# Designing an antibody Fv against a MafI family immunity protein

An aspartate on one of the target's helices, set among hydrophobic side chains, is the landmark of this site. The target is a MafI family immunity protein from Spirosomataceae, possibly a single domain of it. All structures and outcomes here are computed, and none comes from an experiment.

Target sequence: MLQMIMNSLDTDIFDLIFKCSSLGLPEKDSNDARSYLENNERGLAFDTLLTQIYEYDILIDGDIYRQIEAIARELSINAEDYAFITKLIRPNTY

Starting Fv: VH: DVQLQESGPGLVKPSQSLSLTCTVTGYLLTSNFPWNWIRQFPGNKLEWMGYIEDDGITSYNPSLKSRISITRDTSKNQFFLQLNSVTTEDTATYYCAILKPLYNYWGQGTLVTVSA VL: DIVLTQSPTIMSVSPGEKVTLTCSASSSIASFRVYWYQQKPGSSPKVWIYSASTLYSGVPARFSGSGSGTSYSLTISSMEAEDAASYFCLQKTMRSITFGGGTKLELK

The two are predicted to dock like this:
Amino acid sequence: MLQMIMNSLDTDIFDLIFKCSSLGLPEKDSNDARSYLENNERGLAFDTLLTQIYEYDILIDGDIYRQIEAIARELSINAEDYAFITKLIRPNTY
Amino acid sequence: DVQLQESGPGLVKPSQSLSLTCTVTGYLLTSNFPWNWIRQFPGNKLEWMGYIEDDGITSYNPSLKSRISITRDTSKNQFFLQLNSVTTEDTATYYCAILKPLYNYWGQGTLVTVSA
Amino acid sequence: DIVLTQSPTIMSVSPGEKVTLTCSASSSIASFRVYWYQQKPGSSPKVWIYSASTLYSGVPARFSGSGSGTSYSLTISSMEAEDAASYFCLQKTMRSITFGGGTKLELK
């Protein structure tokens, strides 16, 4: 009996997909990102997710952005590669 | 079945603009995809030219940035390439494409010759 | 910007021989962003390998991909006539694509 135990990076990416889906990312795009991740393609899942939230103008908060930064570091993705996501960060409303 | 088809003039004179249309048929869009233009030179080298997103945001190859424009007409399921101030070095086969592992579709390509 | 170098430009191989095609990057790139395309004359390029080592659906098992950092390769364990084609390595980032110069693989 062999069961795959997800590591913490996989859990973090699944959580990010869930949060983006809750913010309005269409189910098809969420399923595509999950499909990559379920096939052990963490980098493709992350790249796909970020391009799709940008395409749909899915606004995010600072906590989600910090999660994106942490995942990118784990994947060895340079900040320049996802800098375009900063347009999605909701301004402070204080 | 998804089909992408390039169309436009096969011959363009130097200093003029190259204009191509990509028509997408048979595609049931449930996701937004970047719509790419790629060209292939006579020596077989490939060059990514740029893409346009469903919301109209573009990303261009820096080498073409001053001369390229990609636009779209969602009502006709078409997107367009314009390359200004062409020279004979712009002679190539031009492709439109959707470039994802899950959704990897290319047109047949159209040869554009730039010649006096 | 990343430059991908493929050498030689043309390679001639006899049926049944092992083939190794190489791709060198000017700086380190993430392996999950590395693809190989196959192109036959008169046809558009096709995804052959993605994420450096994962075969696209329908690609024969005699193909494999490997590499990390600045060095990537595509291997054919035993050359078949249908494998004669041009092979391109490329990097796809979130917002750009960079192609290698390609290697034309010919049957000797």

Binder residues are marked HC (heavy chain) or LC (light chain) and numbered sequentially along each chain; unmarked residues are the target's. The landmark is Asp47. Each mutant is built on and compared with the reference, the best design so far.

## Around Asp47 and the rim of the site

What follows from arginine in place of HC Ile57 and tryptophan in place of LC Phe32? The isoleucine rests on Tyr54, the phenylalanine on Gly43, Asp47 and Ile77.

Result: The mutant scores above the starting design and becomes the reference. LC Trp32 lies against Gly43, Leu75 and Ile77 and hydrogen-bonds to Asp47. HC Arg57 sits near the like-charged Lys87, and HC Glu53 leaves Tyr54. The indole's broad face and NH donor plausibly suit this spot, but neither change is tested alone.

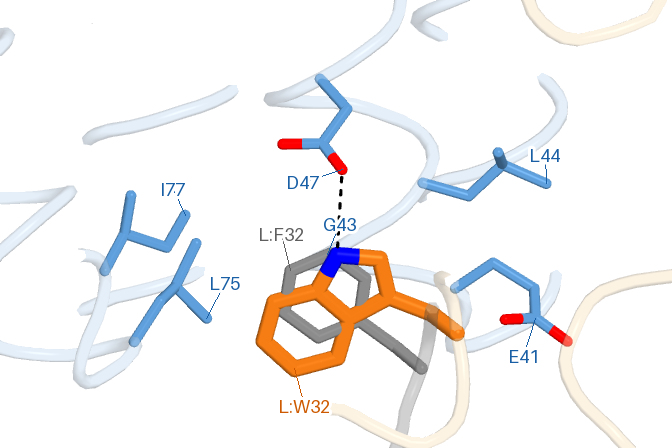
Tryptophan in place of LC Phe32 near Gly43, Asp47, Leu75 and Ile77, with the old side chain gray, the new one orange and target residues blue. Throughout, dashed lines are the polar contacts of just the one model drawn; the discussion ignores those that don't recur across predictions.

How does tyrosine fare in place of LC Met94? This CDR-L3 methionine nestles among Phe46, Asp47, Leu50, Thr51, Tyr82 and Phe84.

Result: Predicted affinity decreases sharply, and no reliable binding mode emerges. A rigid ring may fit this pocket less well than a flexible chain.

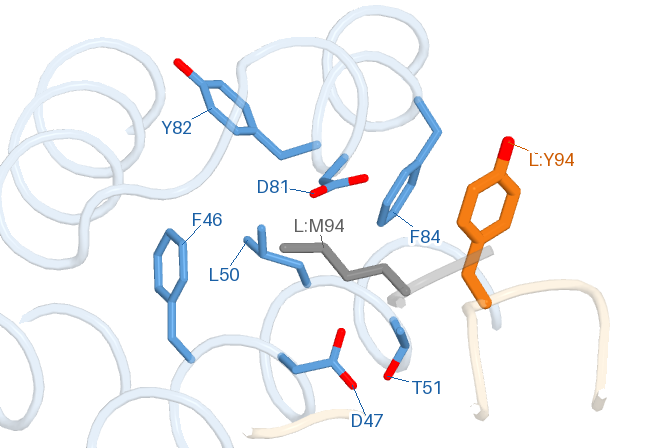
Tyrosine in place of LC Met94, with Leu50, Tyr82 and Phe84.

What about isoleucine in place of HC Tyr27, which hydrogen-bonds to Glu55?

Result: This mutant scores far below the reference and cannot be placed with confidence. Isoleucine cannot make that hydrogen bond, and the ring may also support CDR-H1.

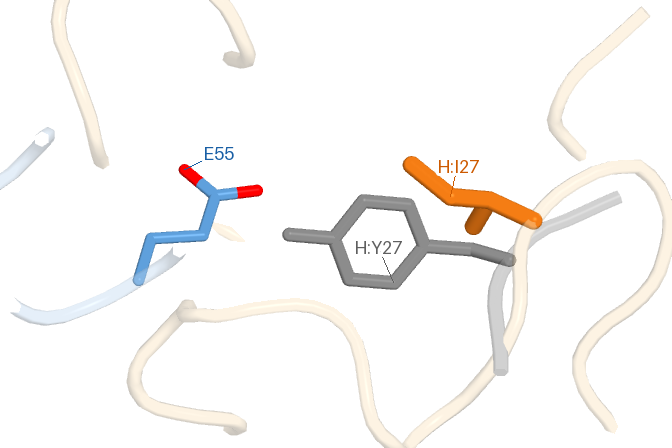
Isoleucine in place of HC Tyr27 near Glu55, overlaid on the reference pose.

What does tyrosine do in place of both HC Asp54 and LC Trp32? The aspartate has no consistent contact; the tryptophan meets Gly43, Asp47, Leu75 and Ile77.

Result: The pair is predicted to be very harmful, and the Fv docks differently. HC Tyr54 grazes Lys28, Asn31 and Asp32. LC Tyr32 keeps the Asp47 hydrogen bond but loses Leu75. Either change could drive the shift.

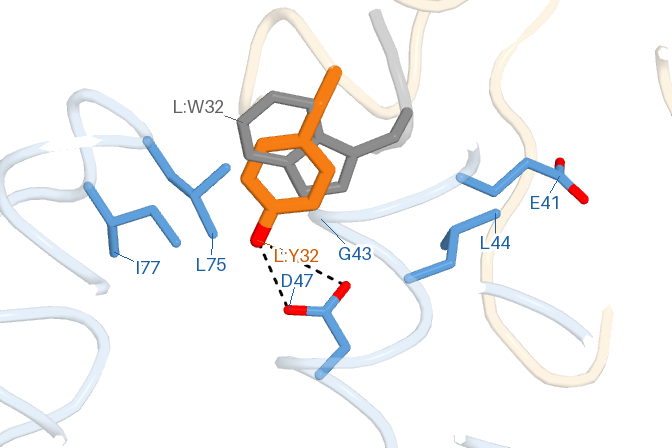
Tyrosine in place of LC Trp32, with Gly43, Asp47, Leu75 and Ile77.

## The aromatic patch and the helical face

What comes of methionine in place of HC Arg57 and tyrosine in place of LC Arg95? The first arginine is near Lys87; the second lies against Tyr54 and Phe84.

Result: Predicted affinity decreases steeply, with no dependable pose. Any relief from repulsion at Lys87 seems insufficient, and removing two positive charges may be costly against an acidic site.

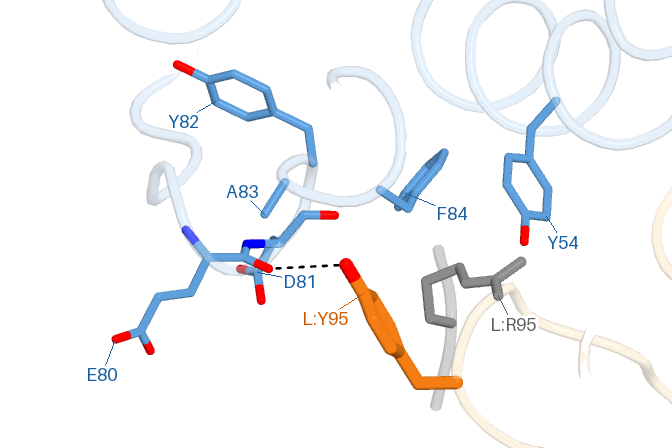
Tyrosine in place of LC Arg95, with Tyr54, Asp81 and Phe84.

How does glutamine compare in place of LC Met94, in the pocket lined by Leu50, Tyr82 and Phe84?

Result: It scores far below the reference, and its placement is uncertain. Glutamine has similar length and flexibility, so the pocket probably needs nonpolar character as well as fit.

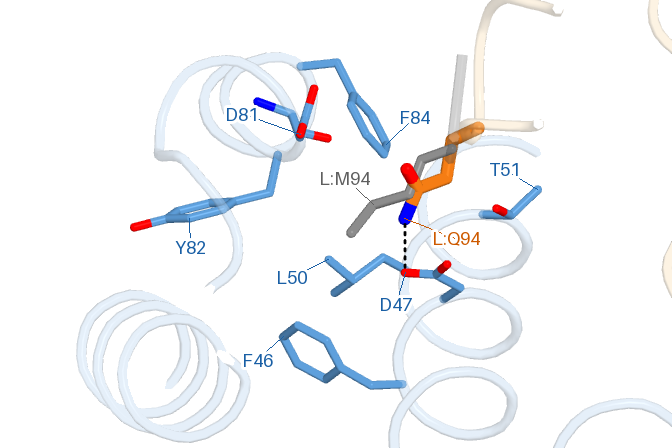
Glutamine in place of LC Met94, with Leu50, Tyr82 and Phe84.

What happens with aspartate in place of HC Pro101 and isoleucine in place of HC Leu102? These CDR-H3 residues touch Thr51 and Tyr36, respectively.

Result: Together they are predicted to be strongly harmful, leaving no trustworthy complex. Losing proline's rigidity, adding negative charge or branching near the backbone could each disturb the loop.

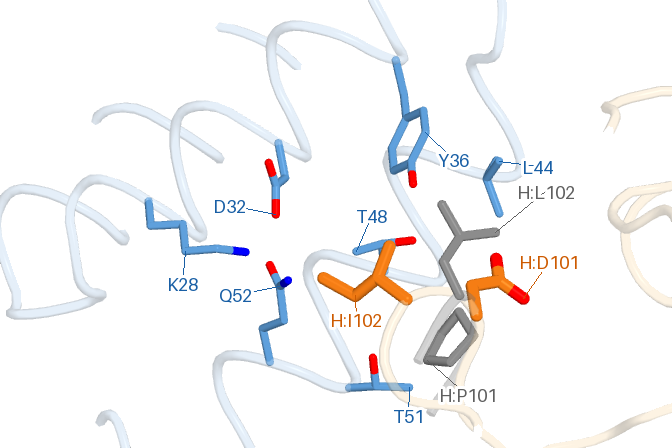
Aspartate and isoleucine in place of HC Pro101 and HC Leu102 near Tyr36 and Thr51, overlaid on the reference pose.

## The acidic pair and its surroundings

What is the effect of valine in place of HC Tyr103 and tyrosine in place of LC Arg33? HC Tyr103 brushes Lys28 and Asp32, while the arginine forms salt bridges with Asp47 and Asp81.

Result: Predicted affinity decreases greatly, and the Fv finds no clear position. Tyrosine cannot balance the aspartates' charge, a likely cost, though the valine may contribute.

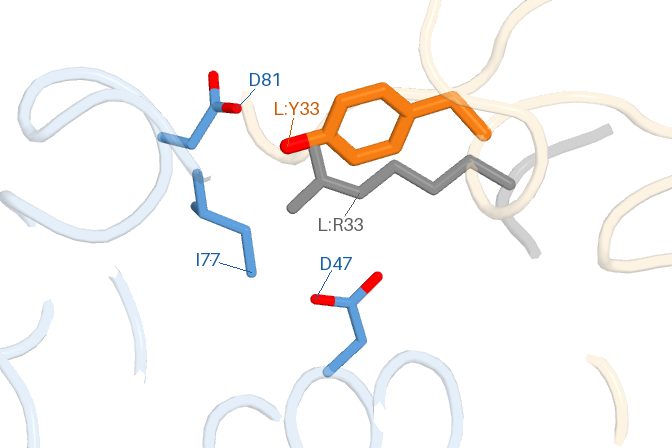
Tyrosine in place of LC Arg33 near Asp47, Ile77 and Asp81, overlaid on the reference pose.

What about tyrosine in place of LC Trp32 with lysine in place of LC Arg95? The tryptophan spans Gly43, Asp47, Leu75 and Ile77; the arginine touches Tyr54 and Phe84.

Result: The mutant scores far below the reference. LC Tyr32 still hydrogen-bonds to Asp47 but now leans on Thr48 and Thr51, and LC Lys95 pairs with Asp81. The new salt bridge apparently cannot repay the hydrophobic contacts given up.

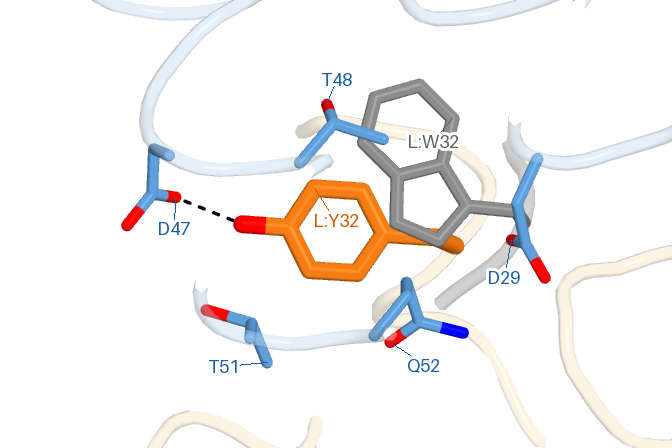
Tyrosine in place of LC Trp32 near Asp47, Thr48 and Thr51, with the old binder overlaid on the new pose.

How do lysine in place of HC Tyr27 and isoleucine in place of LC Arg95 fare? The tyrosine bonds to Glu55, and the arginine rests on Tyr54 and Phe84.

Result: The combination is predicted to be very harmful, with no convincing pose. Lysine could in principle pair with Glu55, but it lacks the ring, and isoleucine lacks arginine's reach. Their effects cannot be separated.

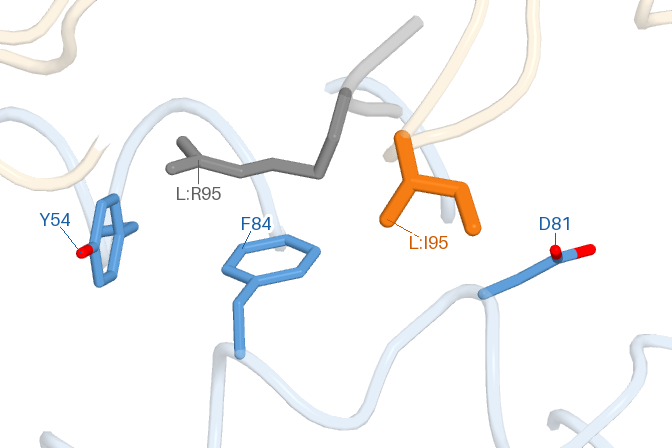
Isoleucine in place of LC Arg95 near Tyr54, Asp81 and Phe84, overlaid on the reference pose.

## The Ser76 loop and the central pocket

What does histidine do in place of LC Ala30, a CDR-L1 residue with no consistent target contact?

Result: Predicted affinity increases, and this mutant becomes the reference. LC His30 rests against Ser76 and hydrogen-bonds to its backbone, while HC Glu53 regains Tyr54. The longer, polar side chain probably extends the interface without displacing anything.

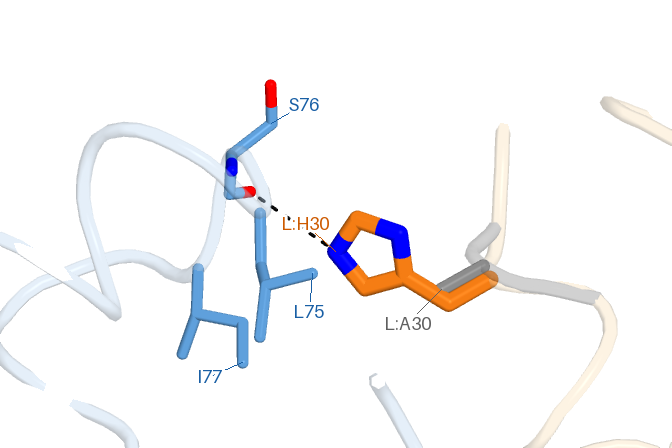
Histidine in place of LC Ala30, with Leu75, Ser76 and Ile77.

What follows from histidine in place of HC Asn32 and tyrosine in place of LC Met94? The asparagine bonds to the Glu55 backbone and touches Tyr56; the methionine contacts Asp47, Leu50, Thr51, Tyr82 and Phe84.

Result: The mutant scores far below the reference. HC His32 keeps the asparagine's contacts. LC Tyr94 hydrogen-bonds to Asp47 but loses Thr51 and Tyr82. HC Arg57 loses a bond it makes to the Tyr54 backbone in the reference, and LC Trp32 leaves Leu75, suggesting a disturbance beyond the pocket.

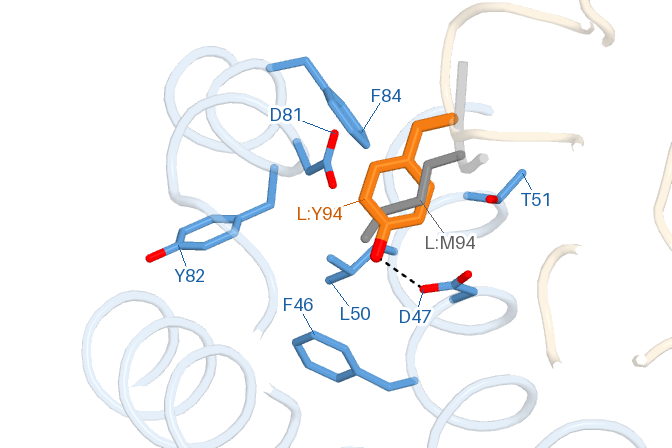
Tyrosine in place of LC Met94, with Asp47, Thr51, Tyr82 and Phe84.

What comes of glutamate in place of HC Leu102 and lysine in place of LC Arg33? The leucine skims Asp32 and Tyr36; the arginine bridges Asp47 and Asp81.

Result: Predicted affinity decreases sharply, and the docking is unresolved. Glutamate may repel Asp32, and lysine may span two carboxylates less well than arginine's forked tip.

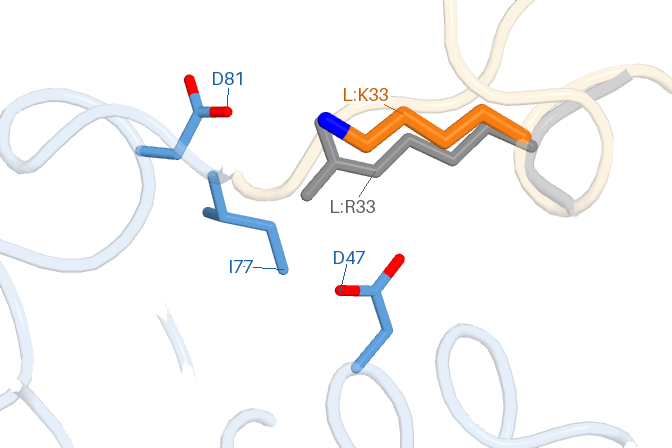
Lysine in place of LC Arg33 near Asp47 and Asp81, overlaid on the reference pose.

How does tyrosine alone fare in place of LC Met94, between Leu50, Thr51, Tyr82 and Phe84, now that LC His30 is present?

Result: The change is again predicted to be very harmful. The ring hydrogen-bonds to Asp47 and reaches Asp81 but loses Thr51, and HC Arg57 loses a hydrogen bond to Tyr54. This change suffices for a large loss, probably through poor fit.

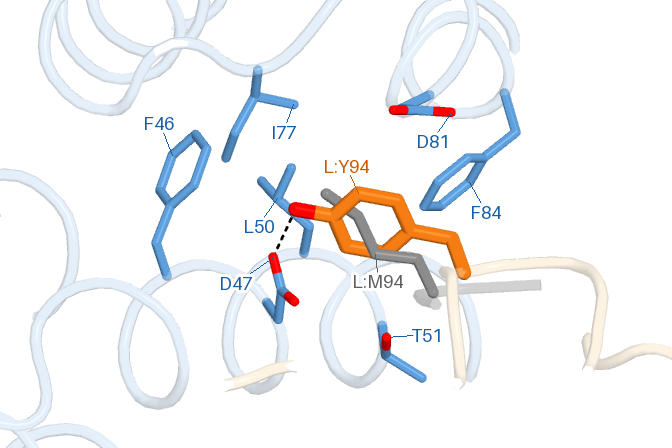
Tyrosine in place of LC Met94, with Asp47, Leu50, Thr51 and Phe84.

## The Glu41 edge

What happens with histidine in place of LC Ser51 and methionine in place of LC Arg95? The serine hydrogen-bonds to Glu41, and the arginine touches Phe84.

Result: This mutant scores far below the reference, without a credible pose. Histidine may crowd Glu41, and methionine removes a positive charge; either could be responsible.

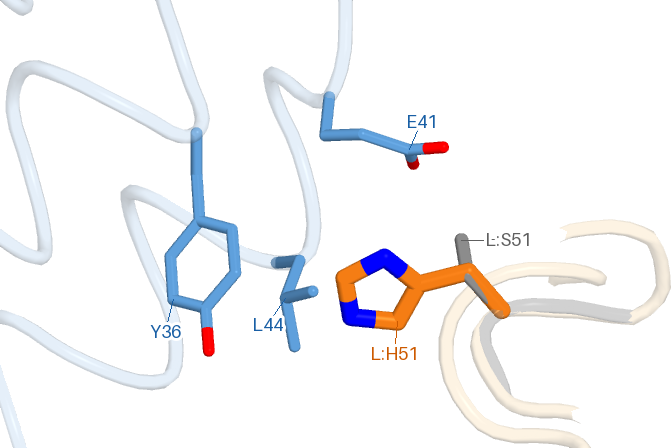
Histidine in place of LC Ser51 near Tyr36, Glu41 and Leu44, overlaid on the reference pose.

What about isoleucine in place of HC Thr30 and aspartate in place of LC Ser51? The threonine grazes Tyr56, and the serine bonds to Glu41.

Result: Predicted affinity decreases greatly, and no arrangement is well supported. Trading a hydrogen-bond donor for a negative charge beside Glu41 is a plausible cause, though the isoleucine is not tested alone.

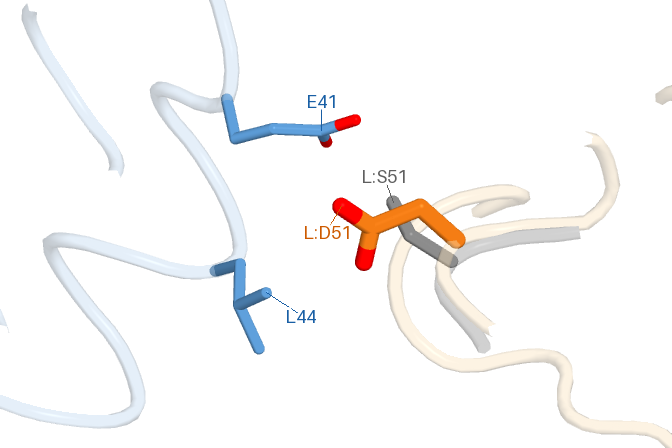
Aspartate in place of LC Ser51 near Glu41 and Leu44, overlaid on the reference pose.

## The assembled interface

The best design carries HC Arg57, LC His30 and LC Trp32. It scores far above the starting design, and its interface is predicted with moderate confidence.

Final Fv: VH: DVQLQESGPGLVKPSQSLSLTCTVTGYLLTSNFPWNWIRQFPGNKLEWMGYIEDDGRTSYNPSLKSRISITRDTSKNQFFLQLNSVTTEDTATYYCAILKPLYNYWGQGTLVTVSA VL: DIVLTQSPTIMSVSPGEKVTLTCSASSSIHSWRVYWYQQKPGSSPKVWIYSASTLYSGVPARFSGSGSGTSYSLTISSMEAEDAASYFCLQKTMRSITFGGGTKLELK

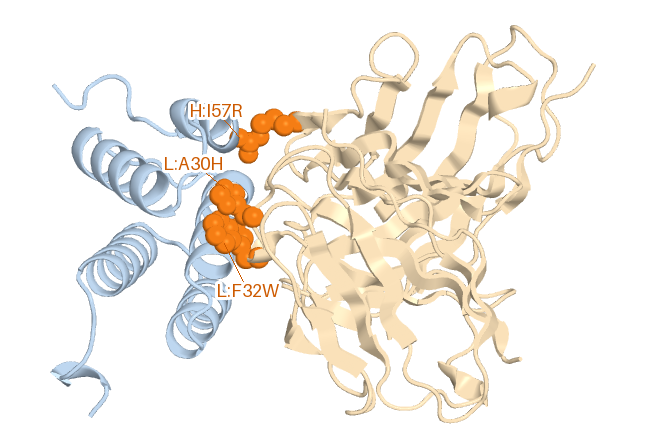
The final complex, with the target pale blue, the binder pale orange and side chains that differ from the start as orange spheres.

## What the target wants from a binder

The predictions favor a flexible, nonpolar side chain in the Leu50, Tyr82 and Phe84 pocket, as LC Met94 provides. Around Asp47 they favor a broad aromatic donor, LC Trp32, that also covers Leu75 and Ile77, with LC Arg33 bridging to Asp81. At the edges, LC His30 reaches the Ser76 backbone, and the small hydroxyls of LC Ser51 and LC Thr54 serve Glu41.

Across the site, LC Arg95 rests on Phe84, HC Arg57 bonds to Tyr54, and HC Lys100 and HC Asn32 engage Glu55. HC Tyr27 appears worth keeping, although its Glu55 bond is not among the final contacts.

The clearest changes to avoid are tyrosine or glutamine in place of LC Met94 and isoleucine in place of HC Tyr27. The predictions also disfavor removing the arginines or adding acidic residues near the target's carboxylates, though that evidence comes only from paired changes.